Mutating a nanobody against a Cytophagia NAD(P)-dependent oxidoreductase

The surface that this nanobody covered on its target, an NAD(P)-dependent oxidoreductase from Cytophagia, consisted mostly of loops. Prolines and isoleucines offered nonpolar patches, with acidic side chains among them. All structures here were computed, and every outcome came from comparing predicted interfaces, with nothing measured.

Target sequence: MKKNISIYGGGWVGAPLAFKLALAEFEVTVSASSAHKQAKHPNIKVVEFRAEPNMEKGLWDEMNQSEIQIWAIPPRRKKNSEEFYLQILQDWLSVLDEKIVKKIIFLSSTSIYQNVSDIVDEKSAIVETSLMAQAEQLIQASKIPSVTLRLGGLMGGDRFVAKYFSGRRNDGANCPVNYVHKDDVVALCTLTVEKINKGIYNIVAPIHPTKGEVGENDIEKRNMPAGTWDYSQPCLGGKIISGEKITKELKYQFKHPDPMEF

Starting nanobody: QVQLQESGGGLVQPGGSLRLSCAASGFTISDYHLYWVRQAPGEGREWVSVITGLEAGKYYADSVKGRFTIARDNVKNTLYLLMDSLKSDDTAVYYCAARGSPNIDGKPKIHWGQGTQVTVSS

Here is the predicted structure of the unmutated complex.
């Protein structure tokens, strides 16, 4: 029997991740605000759970007993949600027993990086005051070994490129994109469970077309209303984020290396 | 002048091998993402393989993975596609393409070759 895994957030990434891990014979507990969205499998237990600040510690008991803890809950968009997000993370970390929990996997974001017109990797400067930088600091201060996965702009399924640009005025036409397909995120998270014990890794597709190029291409391909693009403005601070560290370490071949083909 | 010129196509039996070349002139390929794309009769263009400019990562469509190998020679300024275990479904015109690094002043430059025919037939 493989190790037990808890996934906090059975949403767009968390649900397919839980299913892939269950197919790999892991015992998976996944949190969801509603159980109806999770694919059924004998190795998946769905727990109705919503992380809130200052929860009673006993309410974590169904989730915090697994050897591998995966945090896939994104920050909420409401005002003051940043303060609550950090409090929830601190509460969660305080109820993890290092005699039981052997690894944390934290889903972070490449938005943490400073906007520079350069190639950016995991050693590059971050915006230290950003929500995600503060969240990563909490995770990295834990006694439990942690892996931080900084995800690019997530695409795939019902998050297709044209959805965000069709029929509207769009900024940054000349800026390179740093997108990643959901299939690759799920695959790399699955490999991380078995093969990476600690560290910080970018997960980003290796090809970075401009936003205007990928947007116009996907809109045309899907026969959707045109967007409005201003190609007269140069891209200032258009970073290109390298995902080479994780792909070399895991010898991983991207399933979707080019956002033009998403 | 910027130019990509494919060569090495031809007629081959199923199970055979071919090596395609794509010679570049007027620009240096080392900074470019380099593609092989194919088009069968009556079909749309199908992405086959890409080698990335900076990290030289090699990626393949599922239909060719394990059978085709992409490579580049920066000294000769030439992209290659080694095709093994060829099938009738591989019959197509094969194009190379080069996509430049981000262009902060405009759209990225993409350069296309004229294509070379590969025919796999008994």

Residues are numbered sequentially along each chain, not by an antibody scheme. At the start, the binder's His33, Val50 and Thr52 gathered around target Ile207, while its Trp47 and Tyr59 rested on target Pro257. Binder Tyr35 hydrogen-bonded to target Asp258. From CDR3, the third binding loop, Arg99 formed a salt bridge with target Glu213, Pro102 met target Pro176, and Pro108 lay against target Thr210 and Glu213. Each candidate was made from the baseline, meaning the best design up to that point.

The first candidate, I104W/G106R, ranked far higher than the start and became the baseline. In CDR3, Ile104 had only grazed target Pro234 and Cys235. Trp104 lay against the target's Ser117, Asp118, Pro176, Cys235, Gly238 and Ile240, hydrogen-bonded to the backbone of Gly238, and paired its own backbone with that of Cys235. Binder Arg106 merely brushed target Asn174, where glycine had made no lasting contact, and binder Lys107 gained a backbone hydrogen bond to that asparagine and contact with target Glu213. Tryptophan's broad ring and NH donor seem suited to bridging these loops, although the two mutations were not tested apart.

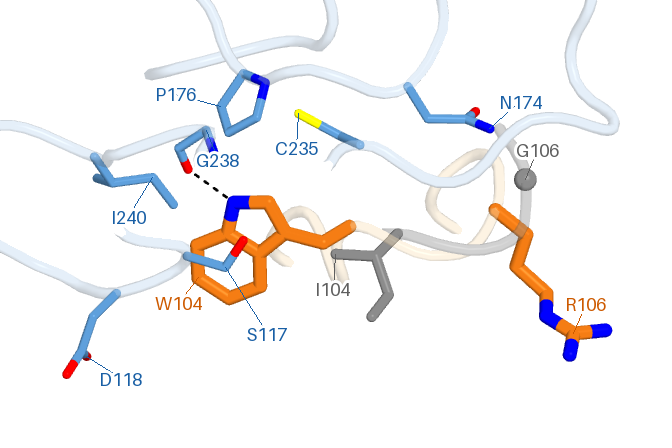
I104W/G106R, with old side chains in gray, new ones in orange and target residues in blue, including Ser117, Asn174, Pro176, Cys235 and Ile240. In every panel, a dashed line is a polar contact in that particular model; the text goes by what most predictions agree on, which may be fewer bonds.

R99I/W104M was far inferior by the score and was dropped. In the baseline, binder Arg99 formed salt bridges with target Glu213 and Asp258, which isoleucine cannot do, and methionine lacks the flat ring of Trp104. The model could not place this candidate reliably, so either loss, or both, may have been responsible.

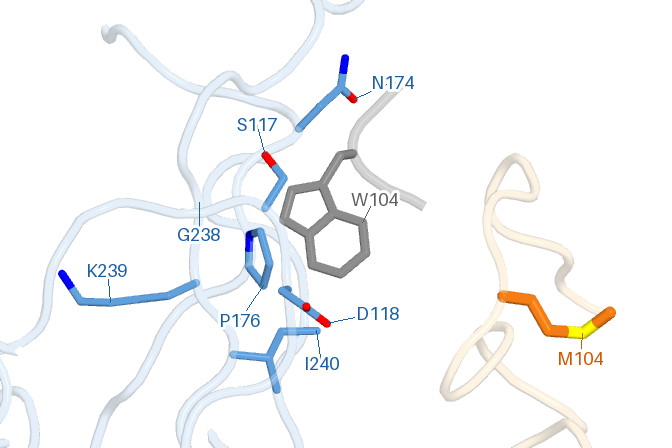
W104M laid onto the earlier design's pose, near target Ser117, Pro176, Gly238 and Ile240.

With H33N/K58A, the nanobody was more likely to bind, by the model, and both mutations were kept. In CDR1, His33 had rested on target Ile207, which the smaller Asn33 scarcely reached. In CDR2, position 58 hydrogen-bonded to target Gln253 through its backbone, so alanine served as lysine had. These contacts did not explain the gain.

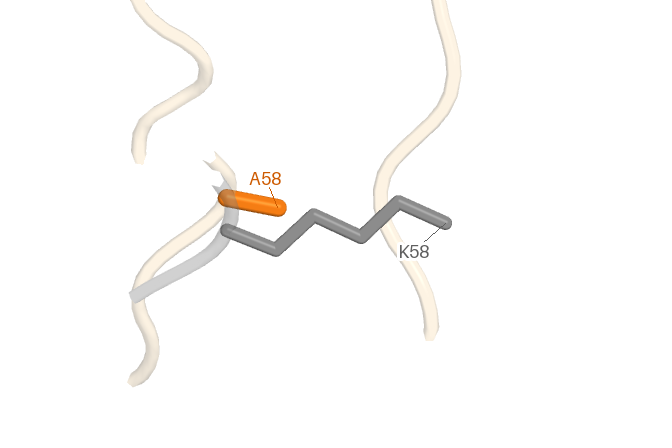
K58A, with no target residue near enough to be drawn.

P102Y/W104L ranked far lower, leaving the baseline unchanged. Binder Pro102 had sat against target Pro176 and Thr210, and Trp104 had shared that same target proline. No dependable pose emerged for the candidate. Trading a rigid proline for a bulky tyrosine while shrinking the tryptophan may have spoiled the fit of CDR3.

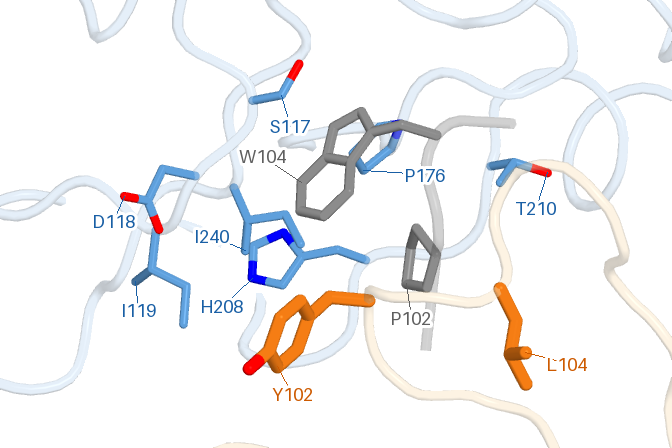
P102Y/W104L superimposed on the earlier design's pose, beside target Asp118, Pro176, Thr210 and Ile240.

G100E/S101A proved superior by the score and became the new baseline. Neither CDR3 position touched the target consistently, before or after. Replacing glycine narrows the shapes a backbone can adopt, so the loop may have been steadied, but the contacts offered no explanation.

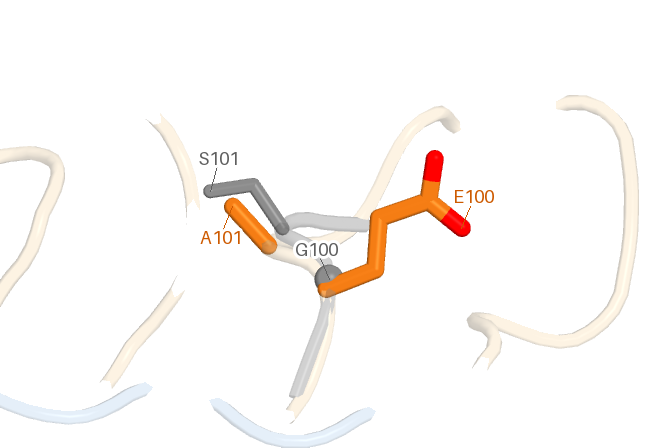
G100E/S101A, with no target residue within drawing range.

The model rated W104L/K107Y less likely to bind, and it was set aside. Binder Leu104 kept contact with target Pro176 and Cys235, including the backbone hydrogen bond, but no longer reached Ser117, Asp118, Gly238 or Ile240. Binder Tyr107 lay on target Glu213 and Tyr231, without the lysine's salt bridge to Glu216 or its backbone bond to Asn174. Binder Pro102 also left target Ile240. The smaller side chain at 104 and the missing charge at 107 were both plausible costs.

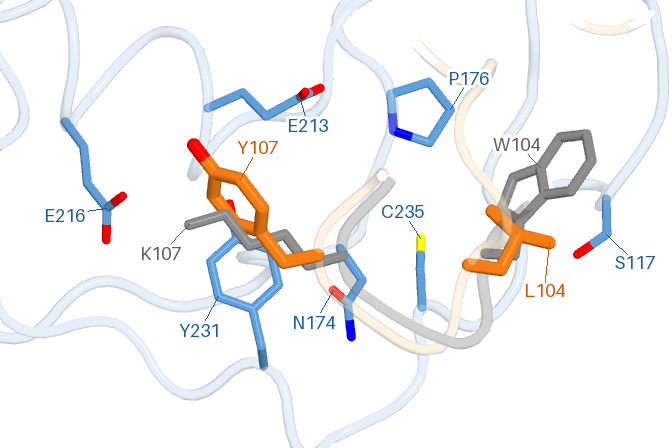
W104L/K107Y among target Asn174, Pro176, Glu213, Glu216, Tyr231 and Cys235.

L54I/P108K ranked far below the baseline and was discarded. Position 54 in CDR2 had no persistent contact as either residue. Binder Lys108 touched target Thr210 and Glu213 just as proline had, forming no salt bridge, while binder Pro102 lost its contact with Thr210. That change at a distance suggested that Pro108 helped to shape CDR3.

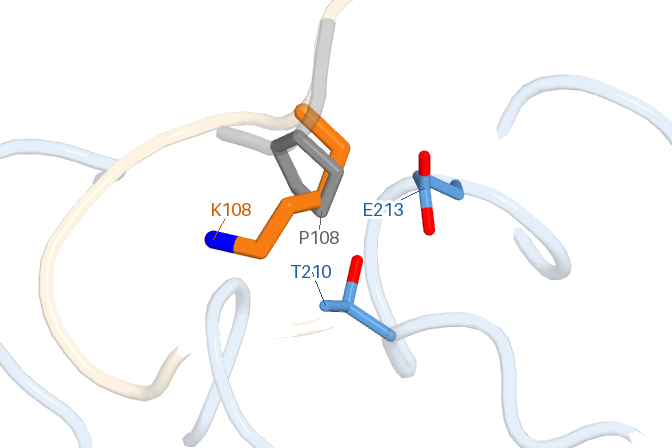
P108K beside target Thr210 and Glu213.

By the score, E55M/R99S was inferior, so the baseline stood. In CDR2, Glu55 had hydrogen-bonded to target Ser242 while sitting near the like charge of target Glu244. Methionine touched both and removed the repulsion, but gave up the hydrogen bond. Binder Ser99 made no lasting contact, forfeiting the salt bridges to target Glu213 and Asp258, and binder Pro102 slipped off target Ile240. The lost polar interactions probably outweighed any relief of charge.

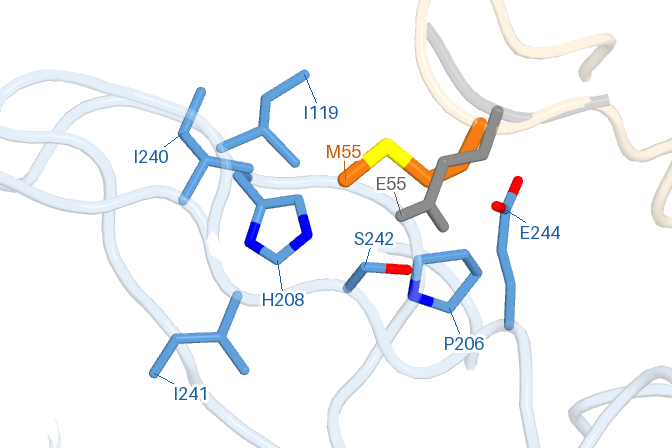
E55M near target Pro206, Ile240, Ser242 and Glu244.

E55T/P108Y came out far less likely to bind, by the model, and was not kept. Binder Thr55 exchanged the hydrogen bond to target Ser242 for one to Glu244, a seemingly reasonable trade that also removed the like charge. Binder Tyr108 retained the proline's partners, target Thr210 and Glu213, yet binder Pro102 again lost Thr210. The repetition pointed toward position 108 without isolating it.

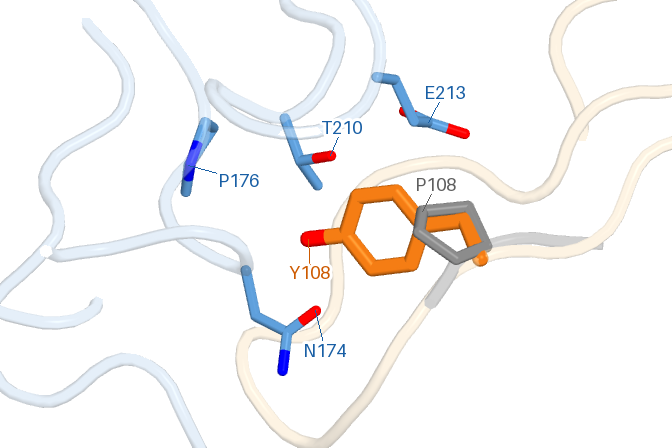
P108Y with target Asn174, Pro176, Thr210 and Glu213.

N33W/V50M ranked far lower and was rejected. Where binder Asn33 had skimmed target Ile207, tryptophan pressed on both Ile207 and His208. Binder Met50, in CDR2, kept the valine's contact with target Ile207 and extended to Pro257 and Asp258. Meanwhile, binder Glu55 lost its hydrogen bond to target Ser242. Two larger side chains around one isoleucine may have crowded the site and shifted CDR2, despite touching more of the target.

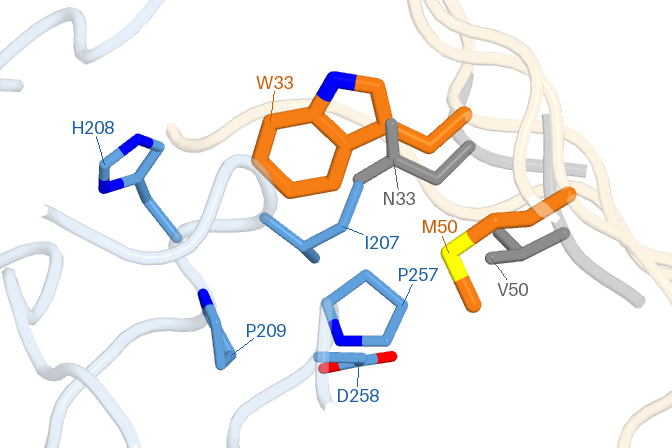
N33W/V50M around target Ile207, His208, Pro257 and Asp258.

Y59L/P108Q was far inferior by the score, and the baseline held. In CDR2, Tyr59 had covered target Pro206, Phe254 and Pro257, a set of rings well suited to an aromatic partner. Leucine reached only target Gln253 and Pro257. Binder Glu55 traded its bond to target Ser242 for one to the backbone of Gly243, meeting Pro206 and escaping the charge of Glu244, and binder Tyr35 picked up target Ile207. Binder Gln108 kept the proline's contacts, but Pro102 once more parted from target Thr210. Either loop could have accounted for the drop.

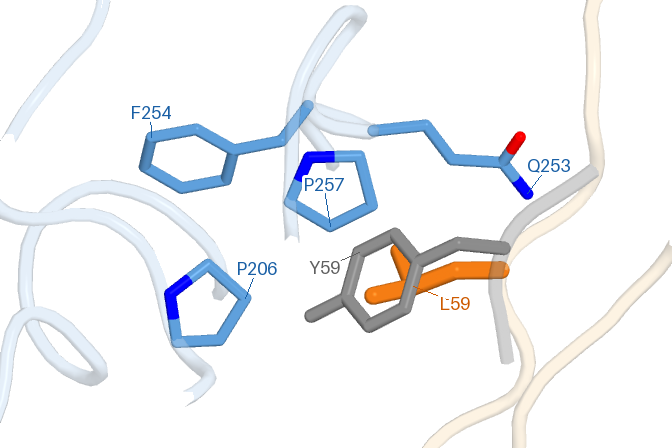
Y59L facing target Pro206, Gln253, Phe254 and Pro257.

P102V/R106S ranked lower and was not carried forward. Binder Pro102 had touched target Pro176, Thr210 and Ile240, of which valine retained only Ile240. Binder Arg106 had brushed target Asn174 and Tyr231, and serine brushed Asn174 alone. Although binder Leu54 gained target Ile240, binder Tyr35 and Trp104 lost packing against target Asp258 and Cys235, respectively. The proline seemed the likelier loss, since the arginine had touched so little.

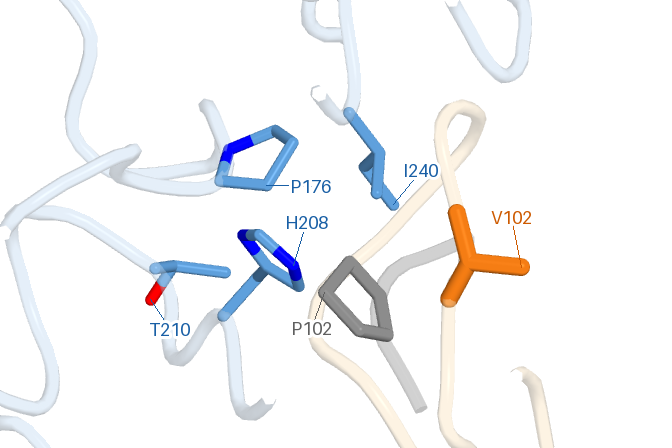
P102V near target Pro176, His208, Thr210 and Ile240.

P102S/D105G was less likely to bind, by the model, and was also dropped. Binder Ser102 kept just a faint contact with target Ile240. The backbone of binder Asp105 had hydrogen-bonded to target Asn174, whereas Gly105 bonded to the backbone of target Cys235. Binder Trp104 lost its own bond to that cysteine and its contact with target Pro176, and binder Tyr35 lost packing on target Asp258. New contacts from the binder's Leu54, Asn103 and Trp104 to the target's Ile240, Asn174 and Ile119, respectively, did not compensate. A more flexible CDR3 may have settled into a poorer fit.

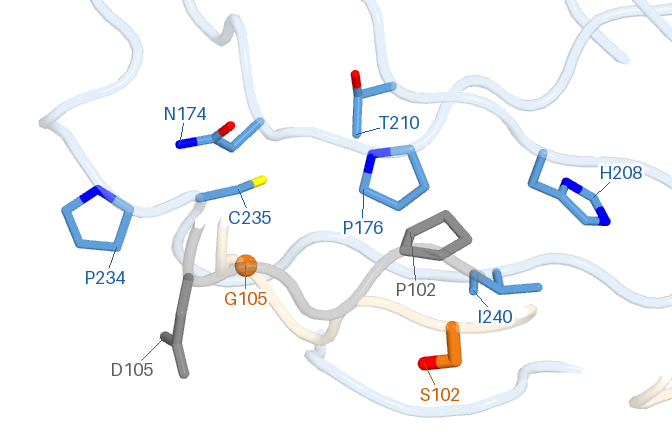
P102S/D105G among target Asn174, Pro176, Thr210, Cys235 and Ile240.

W104A/K107I ranked far lower than the baseline. The prediction gave no trustworthy placement, so new contacts could not be read. Alanine could hardly span the loops that binder Trp104 had covered, and isoleucine could not replace the salt bridge from binder Lys107 to target Glu216, so both may have contributed.

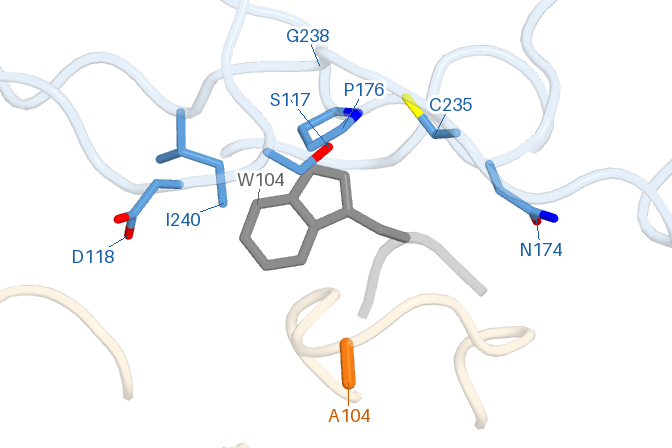
W104A laid onto the earlier design's pose, with target Ser117, Pro176, Cys235, Gly238 and Ile240.

The best design overall carried I104W/G106R, H33N/K58A and G100E/S101A. It ranked far higher than the start, and its interface was predicted with confidence.

Final nanobody: QVQLQESGGGLVQPGGSLRLSCAASGFTISDYNLYWVRQAPGEGREWVSVITGLEAGAYYADSVKGRFTIARDNVKNTLYLLMDSLKSDDTAVYYCAAREAPNWDRKPKIHWGQGTQVTVSS

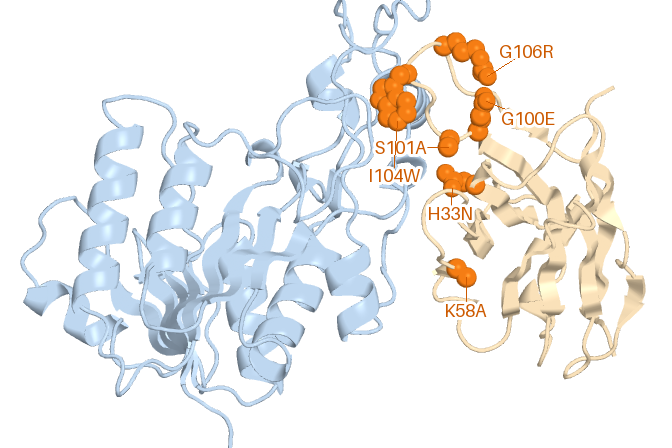
The whole final complex, with the target in pale blue, the binder in pale orange and side chains that differ from the start as orange spheres.

Because mutations always came in pairs, the preference at any one position remains an inference. In the binder's CDR3, the predictions favored tryptophan at 104, spanning the target's loops around Pro176, Cys235 and Ile240. They favored positive charges facing the target's acids, with Arg99 toward Glu213 and Asp258 and Lys107 toward Glu216. Prolines at binder positions 102 and 108 lay against target Thr210 and probably held the loop in shape, while the backbone at 105 and 107 bonded to target Asn174.

Elsewhere on the binder, the favored design kept aromatic Trp47 and Tyr59 over target Pro257, compact Val50 and Thr52 against target Ile207, and hydrogen bonds from Tyr35 and Glu55 to target Asp258 and Ser242. The predictions argued against candidates that shrank Trp104 or Tyr59, removed the salt bridges, replaced either CDR3 proline, or added bulk at both 33 and 50.